Client: The target is a bacterial DUF1800 domain-containing protein, possibly just one domain of it. Its site is a mostly helical surface mixing hydrophobic patches with charged residues.

Target sequence: MVLSEHSLRERMTWFWHGHWATSYQKVDDALPMYLQNQTLRRNALGNFGQMSREMVNDAALIFWLDGQRNTVKAPNENLSRELMELFTLGVNRYSEEDVKETAKALTGYKIDKSSGKVIFYPRQHFSGAIKVLGTQSSFDASTLSDFLVARSDSALFITERIWYRFISSMNPLIDASLTSSFASRDIAALVKAIGRHSALDNPDNSMVKSPIDWFVSAARALSITPSKFSNPNNIRNYLDLLGQRPFFPPNVGGWPADQAWLSTSSAQYRIQFATKLVKEADLSPIASLAPNARIDGLADWLGVVEWSSRTKMALNGAIRDPARLALLALCSPEYVVSA

My starting binder, a 94-residue minibinder: MSKKELKKMLKLLAELLENIANEPLSSNQKAKFFQELLRFLRSQATDKELYNLYNKIRAIIHDYFEKVKKDPENDDELFKEAIKKIRKEIKKFL

Backbone model:
Amino acid sequence: MVLSEHSLRERMTWFWHGHWATSYQKVDDALPMYLQNQTLRRNALGNFGQMSREMVNDAALIFWLDGQRNTVKAPNENLSRELMELFTLGVNRYSEEDVKETAKALTGYKIDKSSGKVIFYPRQHFSGAIKVLGTQSSFDASTLSDFLVARSDSALFITERIWYRFISSMNPLIDASLTSSFASRDIAALVKAIGRHSALDNPDNSMVKSPIDWFVSAARALSITPSKFSNPNNIRNYLDLLGQRPFFPPNVGGWPADQAWLSTSSAQYRIQFATKLVKEADLSPIASLAPNARIDGLADWLGVVEWSSRTKMALNGAIRDPARLALLALCSPEYVVSA
Amino acid sequence: MSKKELKKMLKLLAELLENIANEPLSSNQKAKFFQELLRFLRSQATDKELYNLYNKIRAIIHDYFEKVKKDPENDDELFKEAIKKIRKEIKKFL
């Protein structure tokens, strides 16, 4: 997996938008969102510690999480909780006391409406010592961010998230090559190490969608019409879904036998869930096409490069029935195997 | 995702959650599952109603982790209980 630096920077910028997810609609201001994009693009292949320092001072992120309403007298824990849980450490890596203490470090940060920038008000900031994850110190947003990112469980959390972005069909195989490449929080070094990882040398490991990847990609395809990809405002929502897609554990010893949640090779599981997905889908984007155009439209919609002759024959038998057509396509070998 | 599309996705997610409740997952796998569930719900929390759903589910997951710390031998049953509570909150939202 080798990419030009320009293409990789664009893909990582999109990944980081999903990681630091901020709702444009709540922010309702193009300037802070533009500045956030520039921050993520500038840091996309740089140092994660630097990115995190800039992001905890980002006006759009602070506004989205009500950080400007976090004061010593009226604490708001949204930003502190998400900083630890979603952005730096992951679930179950902190206590509720840690959330309360880190919220103190995030007081005094306000948004200047005219500039879209963050202004720090020292008189509204808690400057005393706090205890976070067993360390007692005086923190501000930047030093708190540095402290969190310096932890080894932060490095593991970020490594696993980037791994799943590139190798969604496999659990992370975290070895010394990955841990050493990210020891200094160098994003480019980590991505290169993942791209050279020996697990990628086995084509069987990279060819089959995991059960969750199949479910999420099918559900997204059925919810997103082809016309939405031409609208720039929808691109941000699509990036959020791709960057924040749920990862469910792979099947490593038995999904429940009575529910047929089996490995990605199980046709029974795929038929059951595809039937439910199609029943709930808006199929008008396919139904609005002439029947002879629907097979090609499905390929574009599902991201299939080419149908085999055998699959085309089956699809041709269903071109008048969009629901049956979609079901056959979702269960096809070409859709199940991602290249 | 529109709110109407999200409700369809949440309905299907509730069915998937029922299947996952009975999986023989390790502690680490359960934590990773909840991490990705929270991230998905958070990505869709574009208004106060959705953010409230996210917060209710986050509280259930935190309660699960606190209970597992006190009683690690019952992790599987505690996981099933947490999933049932999460499904209930999703169904109330639907």
């Amino acid at each position: 997996m080798v990419l030009s630096e320009h293409s990789l920077r664009e893909r990582m910028t999109w990944f980081w938008h999903g990681h630091w997810a901020t709702s444009y609609q709540k922010v309702d201001d193009a300037l802070p969102m533009y500045l956030q994009n520039q921050t993520l693009r500038r840091n996309a292949l740089g140092n994660f510690g630097q990115m995190s320092r800039e992001m905890v001072n980002d006006a759009a992120l602070i506004f989205w999480l009500d950080g400007q309403r976090n004061t010593v007298k009226a604490p708001n824990e949204n930003l502190s909780r998400e900083l630890m849980e979603l952005f730096t450490l992951g679930v179950n890596r902190y206590s509720e006391e840690d959330v309360k203490e880190t919220a103190k470090a995030l007081t005094g940060y306000k948004i200047d409406k005219s500039s879209g920038k963050v202004i720090f008000y020292p008189r509204q900031h808690f400057s005393g010592a706090i205890k976070v994850l067993g360390t007692q110190s005086s923190f501000d947003a930047s030093t708190l961010s540095d402290f969190l990112v310096a932890r080894s469980d932060s490095a593991l959390f970020i490594t696993e998230r980037i791994w799943y972005r590139f190798i969604s069909s496999m659990n992370p195989l975290i070895d010394a090559s990955l841990t050493s490449s990210f020891a200094s929080r160098d994003i480019a070094a980590l991505v290169k190490a993942i791209g050279r990882h020996s697990a990628l040398d086995n084509p069987d490991n990279s060819m089959v969608k995991s059960p969750i990847d199949w479910f999420v990609s099918a559900a997204r395809a059925l919810s997103i019409t082809p016309s939405k990809f031409s609208n720039p405002n929808n691109i941000r929502n699509y990036l959020d879904l791709l960057g924040q897609r749920p990862f469910f554990p792979p099947n490593v010893g038995g999904w429940p036998a009575d529910q047929a949640w089996l490995s990605t090779s199980s046709a029974q599981y795929r038929i059951q869930f595809a039937t439910k997905l199609v029943k709930e889908a808006d199929l008008s984007p396919i139904a609005s096409l002439a029947p002879n155009a629907r097979i090609d439209g499905l390929a574009d919609w599902l991201g299939v490069v080419e149908w085999s002759s055998r699959t085309k024959m089956a699809l041709n038998g269903a071109i008048r029935d969009p629901a049956r057509l979609a079901l056959l396509a979702l269960c096809s070998p070409e859709y199940v195997v991602s290249a | 995702m529109s709110k109407k599309e999200l409700k369809k996705m949440l309905k299907l997610l509730a069915e998937l959650l029922e299947n996952i409740a009975n999986e023989p997952l390790s502690s680490n796998q359960k934590a990773k599952f909840f991490q990705e569930l929270l991230r998905f719900l958070r990505s869709q929390a574009t208004d106060k109603e959705l953010y409230n759903l996210y917060n209710k589910i986050r509280a259930i997951i935190h309660d699960y982790f606190e209970k597992v710390k006190k009683d690690p031998e019952n992790d599987d049953e505690l996981f099933k209980e947490a999933i049932k509570k999460i499904r209930k909150e999703i169904k109330k939202f639907l």

Consultant: All the structures and binding outcomes we discuss come from computation, not from measurement. Each variant is compared with the parent sequence, the best design up to that point.

Client: What does R39W+H62Y do to the binder?

Consultant: It is predicted to destabilize the complex severely. In the parent, R39 in helix 2 hydrogen-bonds to the backbone of target H19 and L86, while H62 in helix 3 rests on target Y94. Tryptophan probably cannot reproduce arginine's bonds, but the variant has no reliable pose, and neither mutation can be singled out.

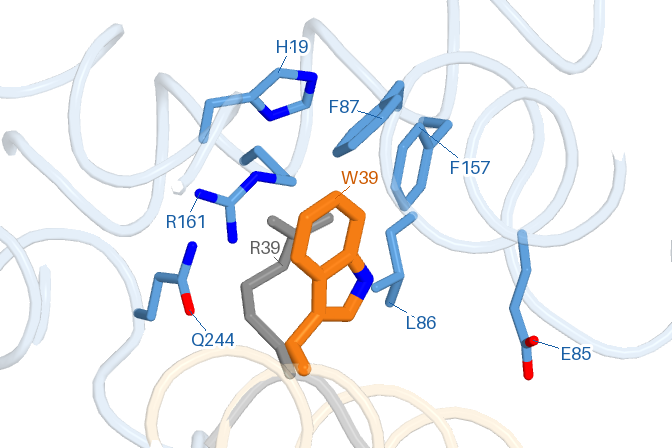
R39W (old side chain gray, new orange) is overlaid on the parent pose near target H19, L86 and R161 (blue). Each close-up shows one of several predicted models, with close polar atoms joined by dashes; the text goes by what most predictions agree on, which may be fewer bonds.

Client: And T46V?

Consultant: Predicted binding is essentially unchanged, so the parent stays. This loop threonine only grazes target S23, Q25 and W64, and the similarly sized valine grazes just S23.

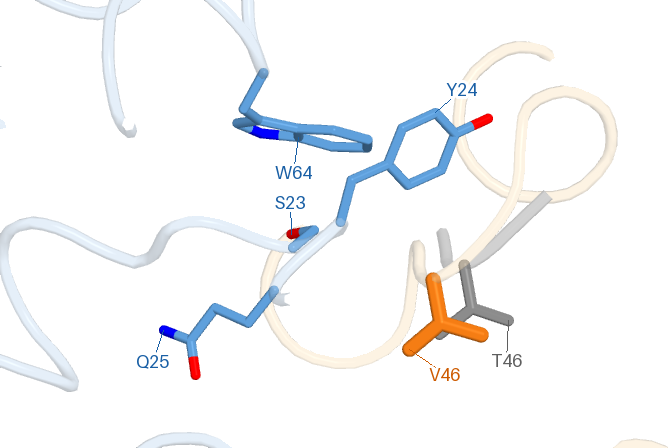
T46V is shown with target S23, Q25 and W64.

Client: What about A45F+F65L?

Consultant: The pair is computed to be unfavorable. Loop residue A45 lightly touches target W64, and F65 in helix 3 lies against target V91 and N92. Crowding at the first position or lost surface at the second could be responsible, but no dependable pose emerges.

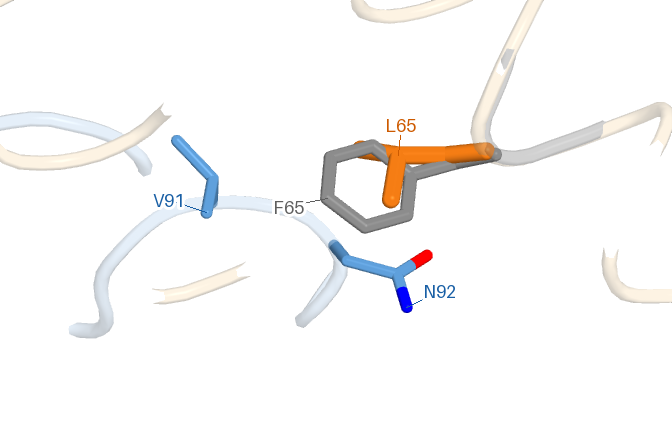
F65L is overlaid on the parent pose beside target V91 and N92.

Client: How does K32L fare?

Consultant: Predicted binding is much stronger, and this becomes the parent sequence. The helix 2 lysine gives up a salt bridge to target E160, and leucine settles against target Y164 and P172. Covering those rings is probably worth more than the ion pair. The pose also shifts, bringing binder T46 onto target W64.

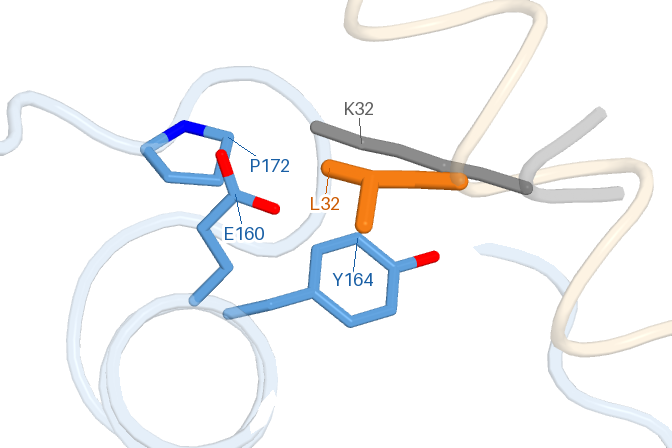
K32L is shown with target E160, Y164 and P172.

Client: What happens with S43R?

Consultant: It is predicted to be harmful. The helix 2 serine brushes target A21, S23 and W64, whereas arginine leans on A21 in a shifted pose. In this setting, it may gain too little to pay for accommodating a long, charged side chain.

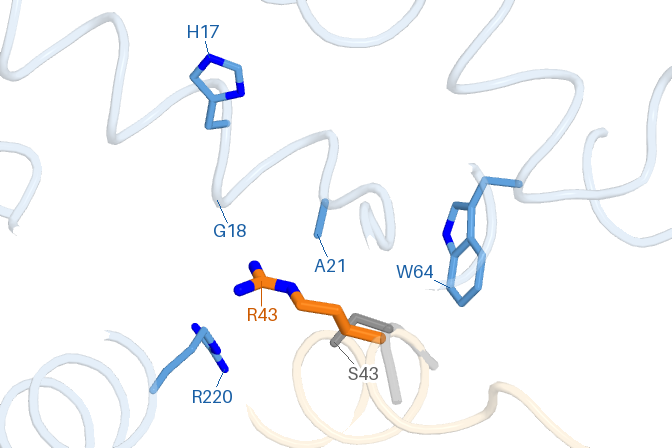
S43R is shown near target A21, W64 and R220, with the old binder overlaid on the new pose.

Client: And N19F?

Consultant: Predicted binding is weaker. The helix 1 asparagine has no lasting target contact, while phenylalanine meets target Q272 and F273. That added packing does not explain the loss.

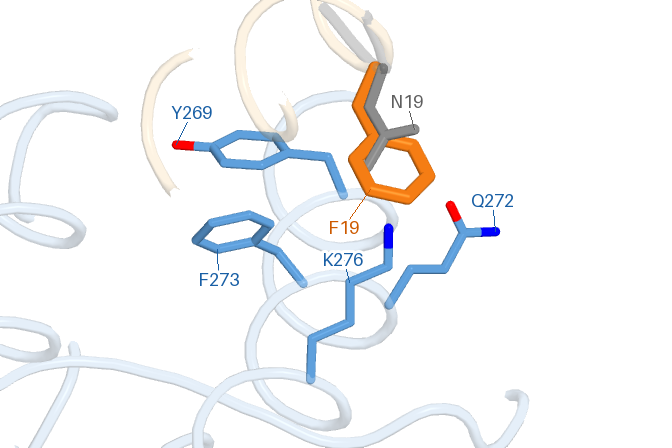
N19F is shown near target Q272 and F273, with the old binder overlaid on the new pose.

Client: What about N28K+H62R?

Consultant: Together they are predicted to be harmless, without improving on the parent. Both original residues make only glancing contact. K28 in helix 2 forms a salt bridge with target E160, and R62 bonds to target Y94 and pairs with target E96. The cost of removing water from these charges may cancel the gain.

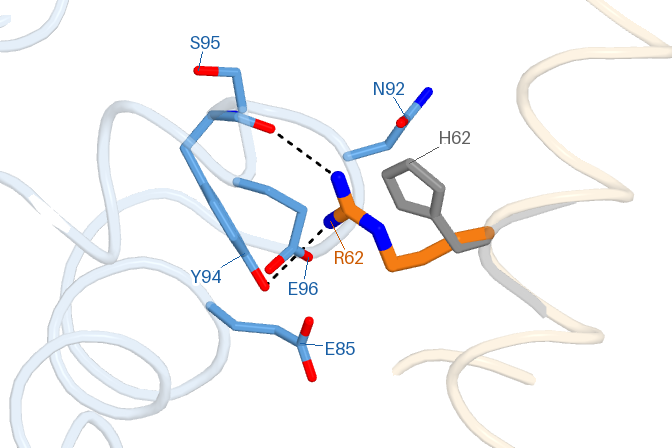
H62R is shown near target Y94 and E96, with the old binder overlaid on the new pose.

Client: And N28K+Y54F+R87M?

Consultant: This set is predicted to stabilize the complex, and all three mutations carry forward. K28 again pairs with target E160. F54 in helix 3 loses tyrosine's hydrogen bond to target E82, while binder R58 gains salt bridges to target E82 and E85 as the pose shifts. Position 87 in helix 4 has no steady target contact either way. Better charge pairing may help, but no single mutation can take the credit.

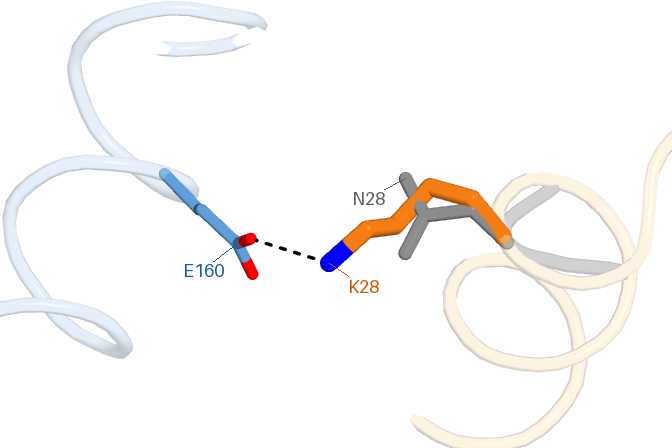
N28K is shown with target E160, with the old binder overlaid on the new pose.

Client: What does F40W do?

Consultant: It is computed to be neutral, so the parent stays. The helix 2 phenylalanine has no consistent target contact. Tryptophan reaches target I212 and V216, but the extra hydrophobic contact brings no evident benefit.

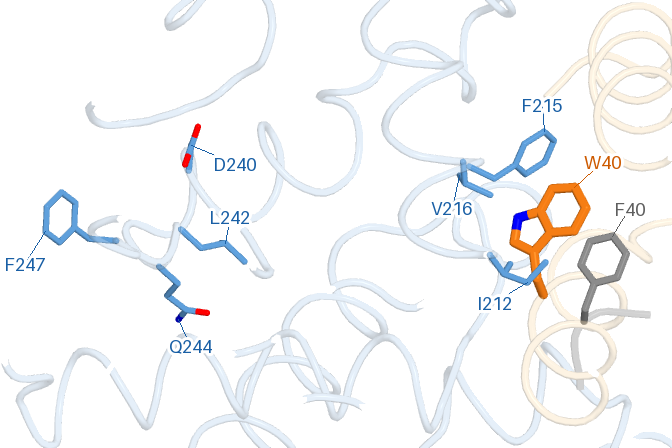
F40W is shown with target I212, F215 and V216.

Client: How about E5R+E23S+Q29E?

Consultant: Predicted binding is far weaker. Binder E5 and Q29 have no steady partners, and their replacements only skim target S223 and M170. Loop residue 23 loses its hydrogen bond to target S263, and the shifted pose breaks binder K28's bridge to target E160. Those losses may contribute, though the blame cannot be divided.

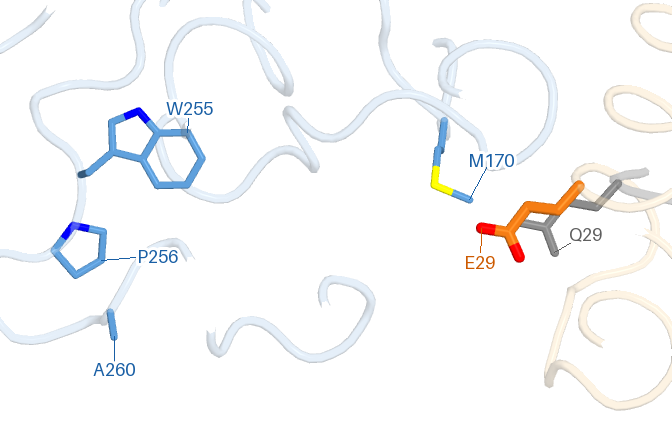
Q29E is shown with target M170, W255 and P256.

Client: And E36L+R39S+F40L?

Consultant: This helix 2 combination is predicted to be harmful. L36 trades a salt bridge with target R161 for contact with target Y164, S39 loses arginine's bonds to the target H19 and L86 backbone, and L40 meets target F248. The binder adopts a different pose, perhaps because those polar links hold it in register.

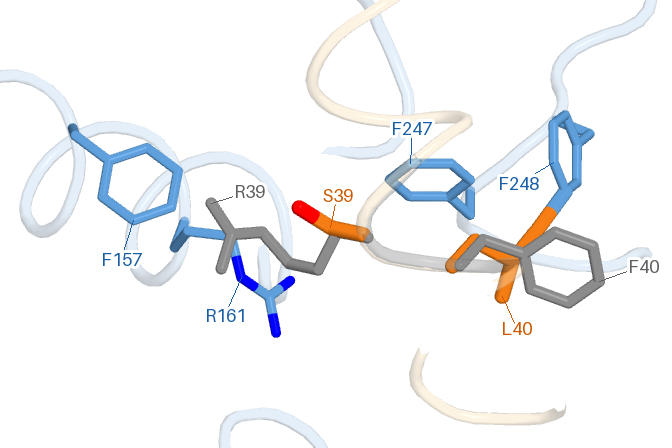
R39S and F40L are shown near target R161 and F248, with the old binder overlaid on the new pose.

Client: What about F40V?

Consultant: Predicted binding stays about level, and the parent is retained. Neither side chain holds a steady target contact. With tryptophan also tolerated, this position seems permissive about size.

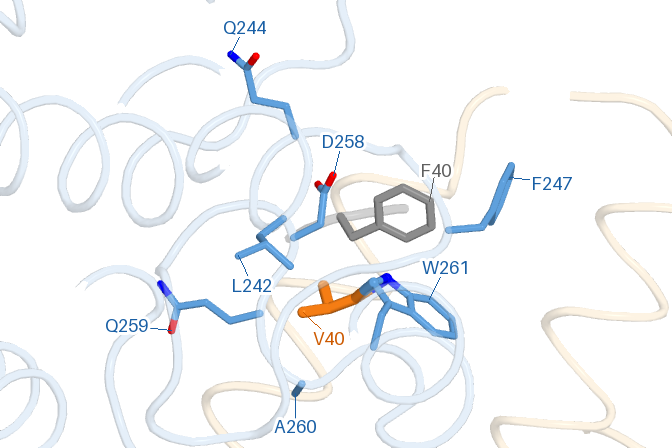
F40V is shown with target L242, Q244 and F247.

Client: And S43R+T46V?

Consultant: The pair is predicted to be helpful and joins the parent sequence. Where serine only brushed the target, R43 lies along target A21, T22 and S23 and hydrogen-bonds to the T22 backbone. V46 keeps threonine's contact with target W64 and adds Q25. Separately, on earlier parents, S43R is computed to be unfavorable and T46V neutral, so the benefit seems to depend on their pairing, the intervening mutations, or both.

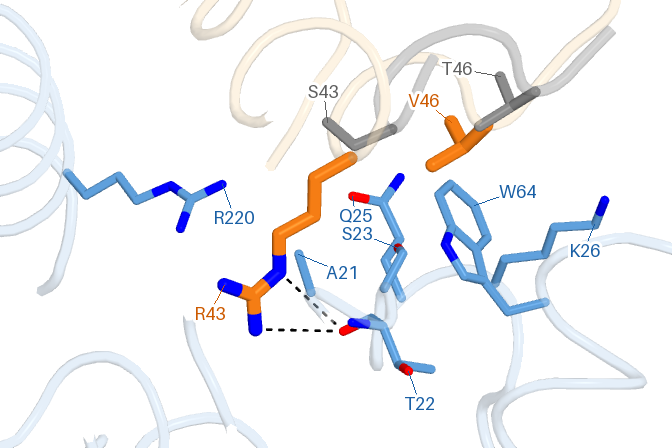
S43R and T46V are shown with target A21, T22, S23, Q25 and W64.

Client: How does F65N fare?

Consultant: It is computed to be highly unfavorable. Phenylalanine covers target V91, whereas asparagine contacts target N92 instead and the pose shifts. A small polar amide is probably a poor substitute for a ring against valine.

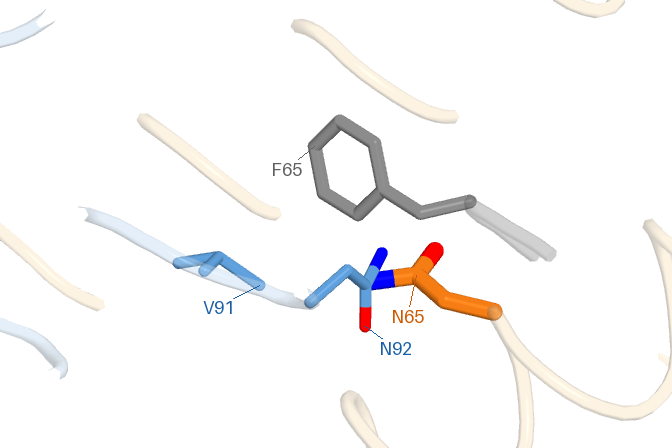
F65N is shown with target V91 and N92.

Client: What about F33L+R58Q?

Consultant: Predicted binding drops sharply. In the parent, F33 in helix 2 rests on target I212, and R58 in helix 3 bridges target E82 and E85. Neutral glutamine cannot form salt bridges and leucine offers less surface, but without a credible pose either explanation is tentative.

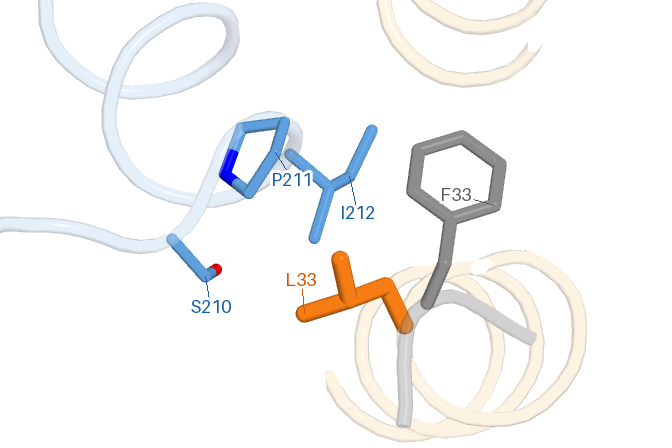
F33L is overlaid on the parent pose near target P211 and I212.

Client: And Q35L?

Consultant: It is predicted to destabilize the complex greatly. The helix 2 glutamine only grazes target V91, and leucine packs against it in a shifted pose. The contacts leave this large loss unexplained.

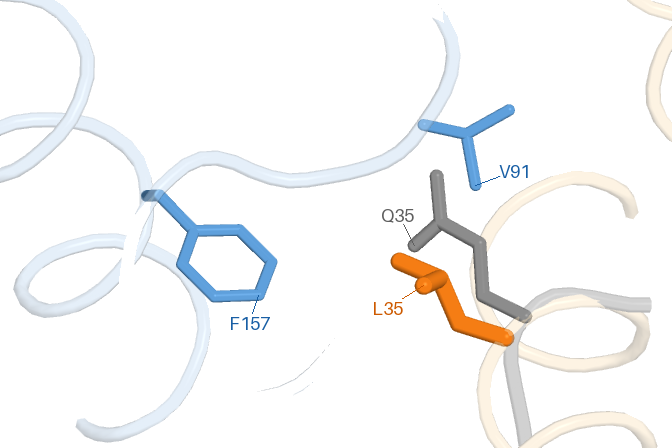
Q35L is shown with target V91 and F157.

Client: What does R58Y do?

Consultant: Predicted binding is much weaker, with no trustworthy pose. Arginine pairs with target E82 and E85 despite the nearby positive charge of target R81, and tyrosine cannot make those salt bridges. Together with the variant containing R58Q, this suggests the positive charge matters.

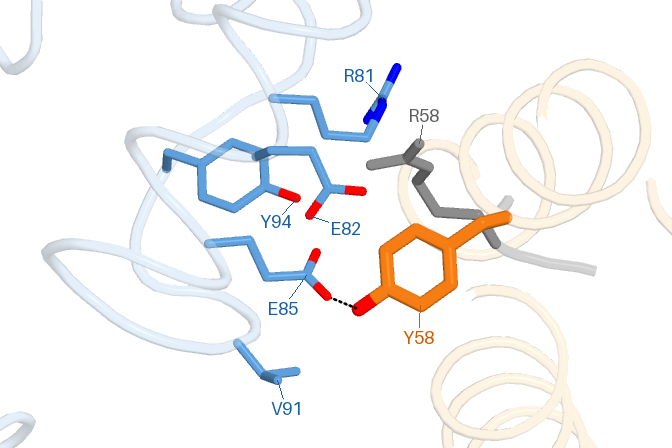
R58Y is overlaid on the parent pose near target R81, E82 and E85.

Client: Which design is best overall?

Consultant: The one carrying N28K+K32L+S43R+T46V+Y54F+R87M. Its predicted binding is far stronger than that of the starting binder, and its interface is modelled with confidence.

Final sequence: MSKKELKKMLKLLAELLENIANEPLSSKQKALFFQELLRFLRRQAVDKELYNLFNKIRAIIHDYFEKVKKDPENDDELFKEAIKKIMKEIKKFL

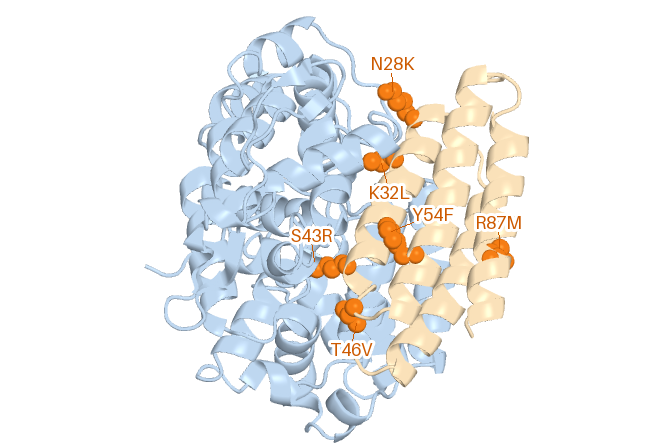
The final complex shows the target in pale blue, the binder in pale orange and the changed side chains as orange spheres.

Client: So what does this target want from a binder?

Consultant: The predictions favor leucine at binder position 32 against target Y164, and phenylalanine at 65 against target V91. They favor arginine at 58 for target E82 and E85 and, less directly, at 39 for the target H19 and L86 backbone. R43 with V46 suits the target surface around T22 and W64, and K28 complements target E160, though their support comes from combined mutations. In the model, binder M9, L12, L13 and L16 also cover the target patch of F215, F273 and L277, but no variant tests them.

The predictions argue against removing the charge at binder position 58, putting a small polar residue at 65, or introducing Q35L or N19F. Position 40 appears tolerant, and added hydrophobic contact alone does not reliably strengthen predicted binding.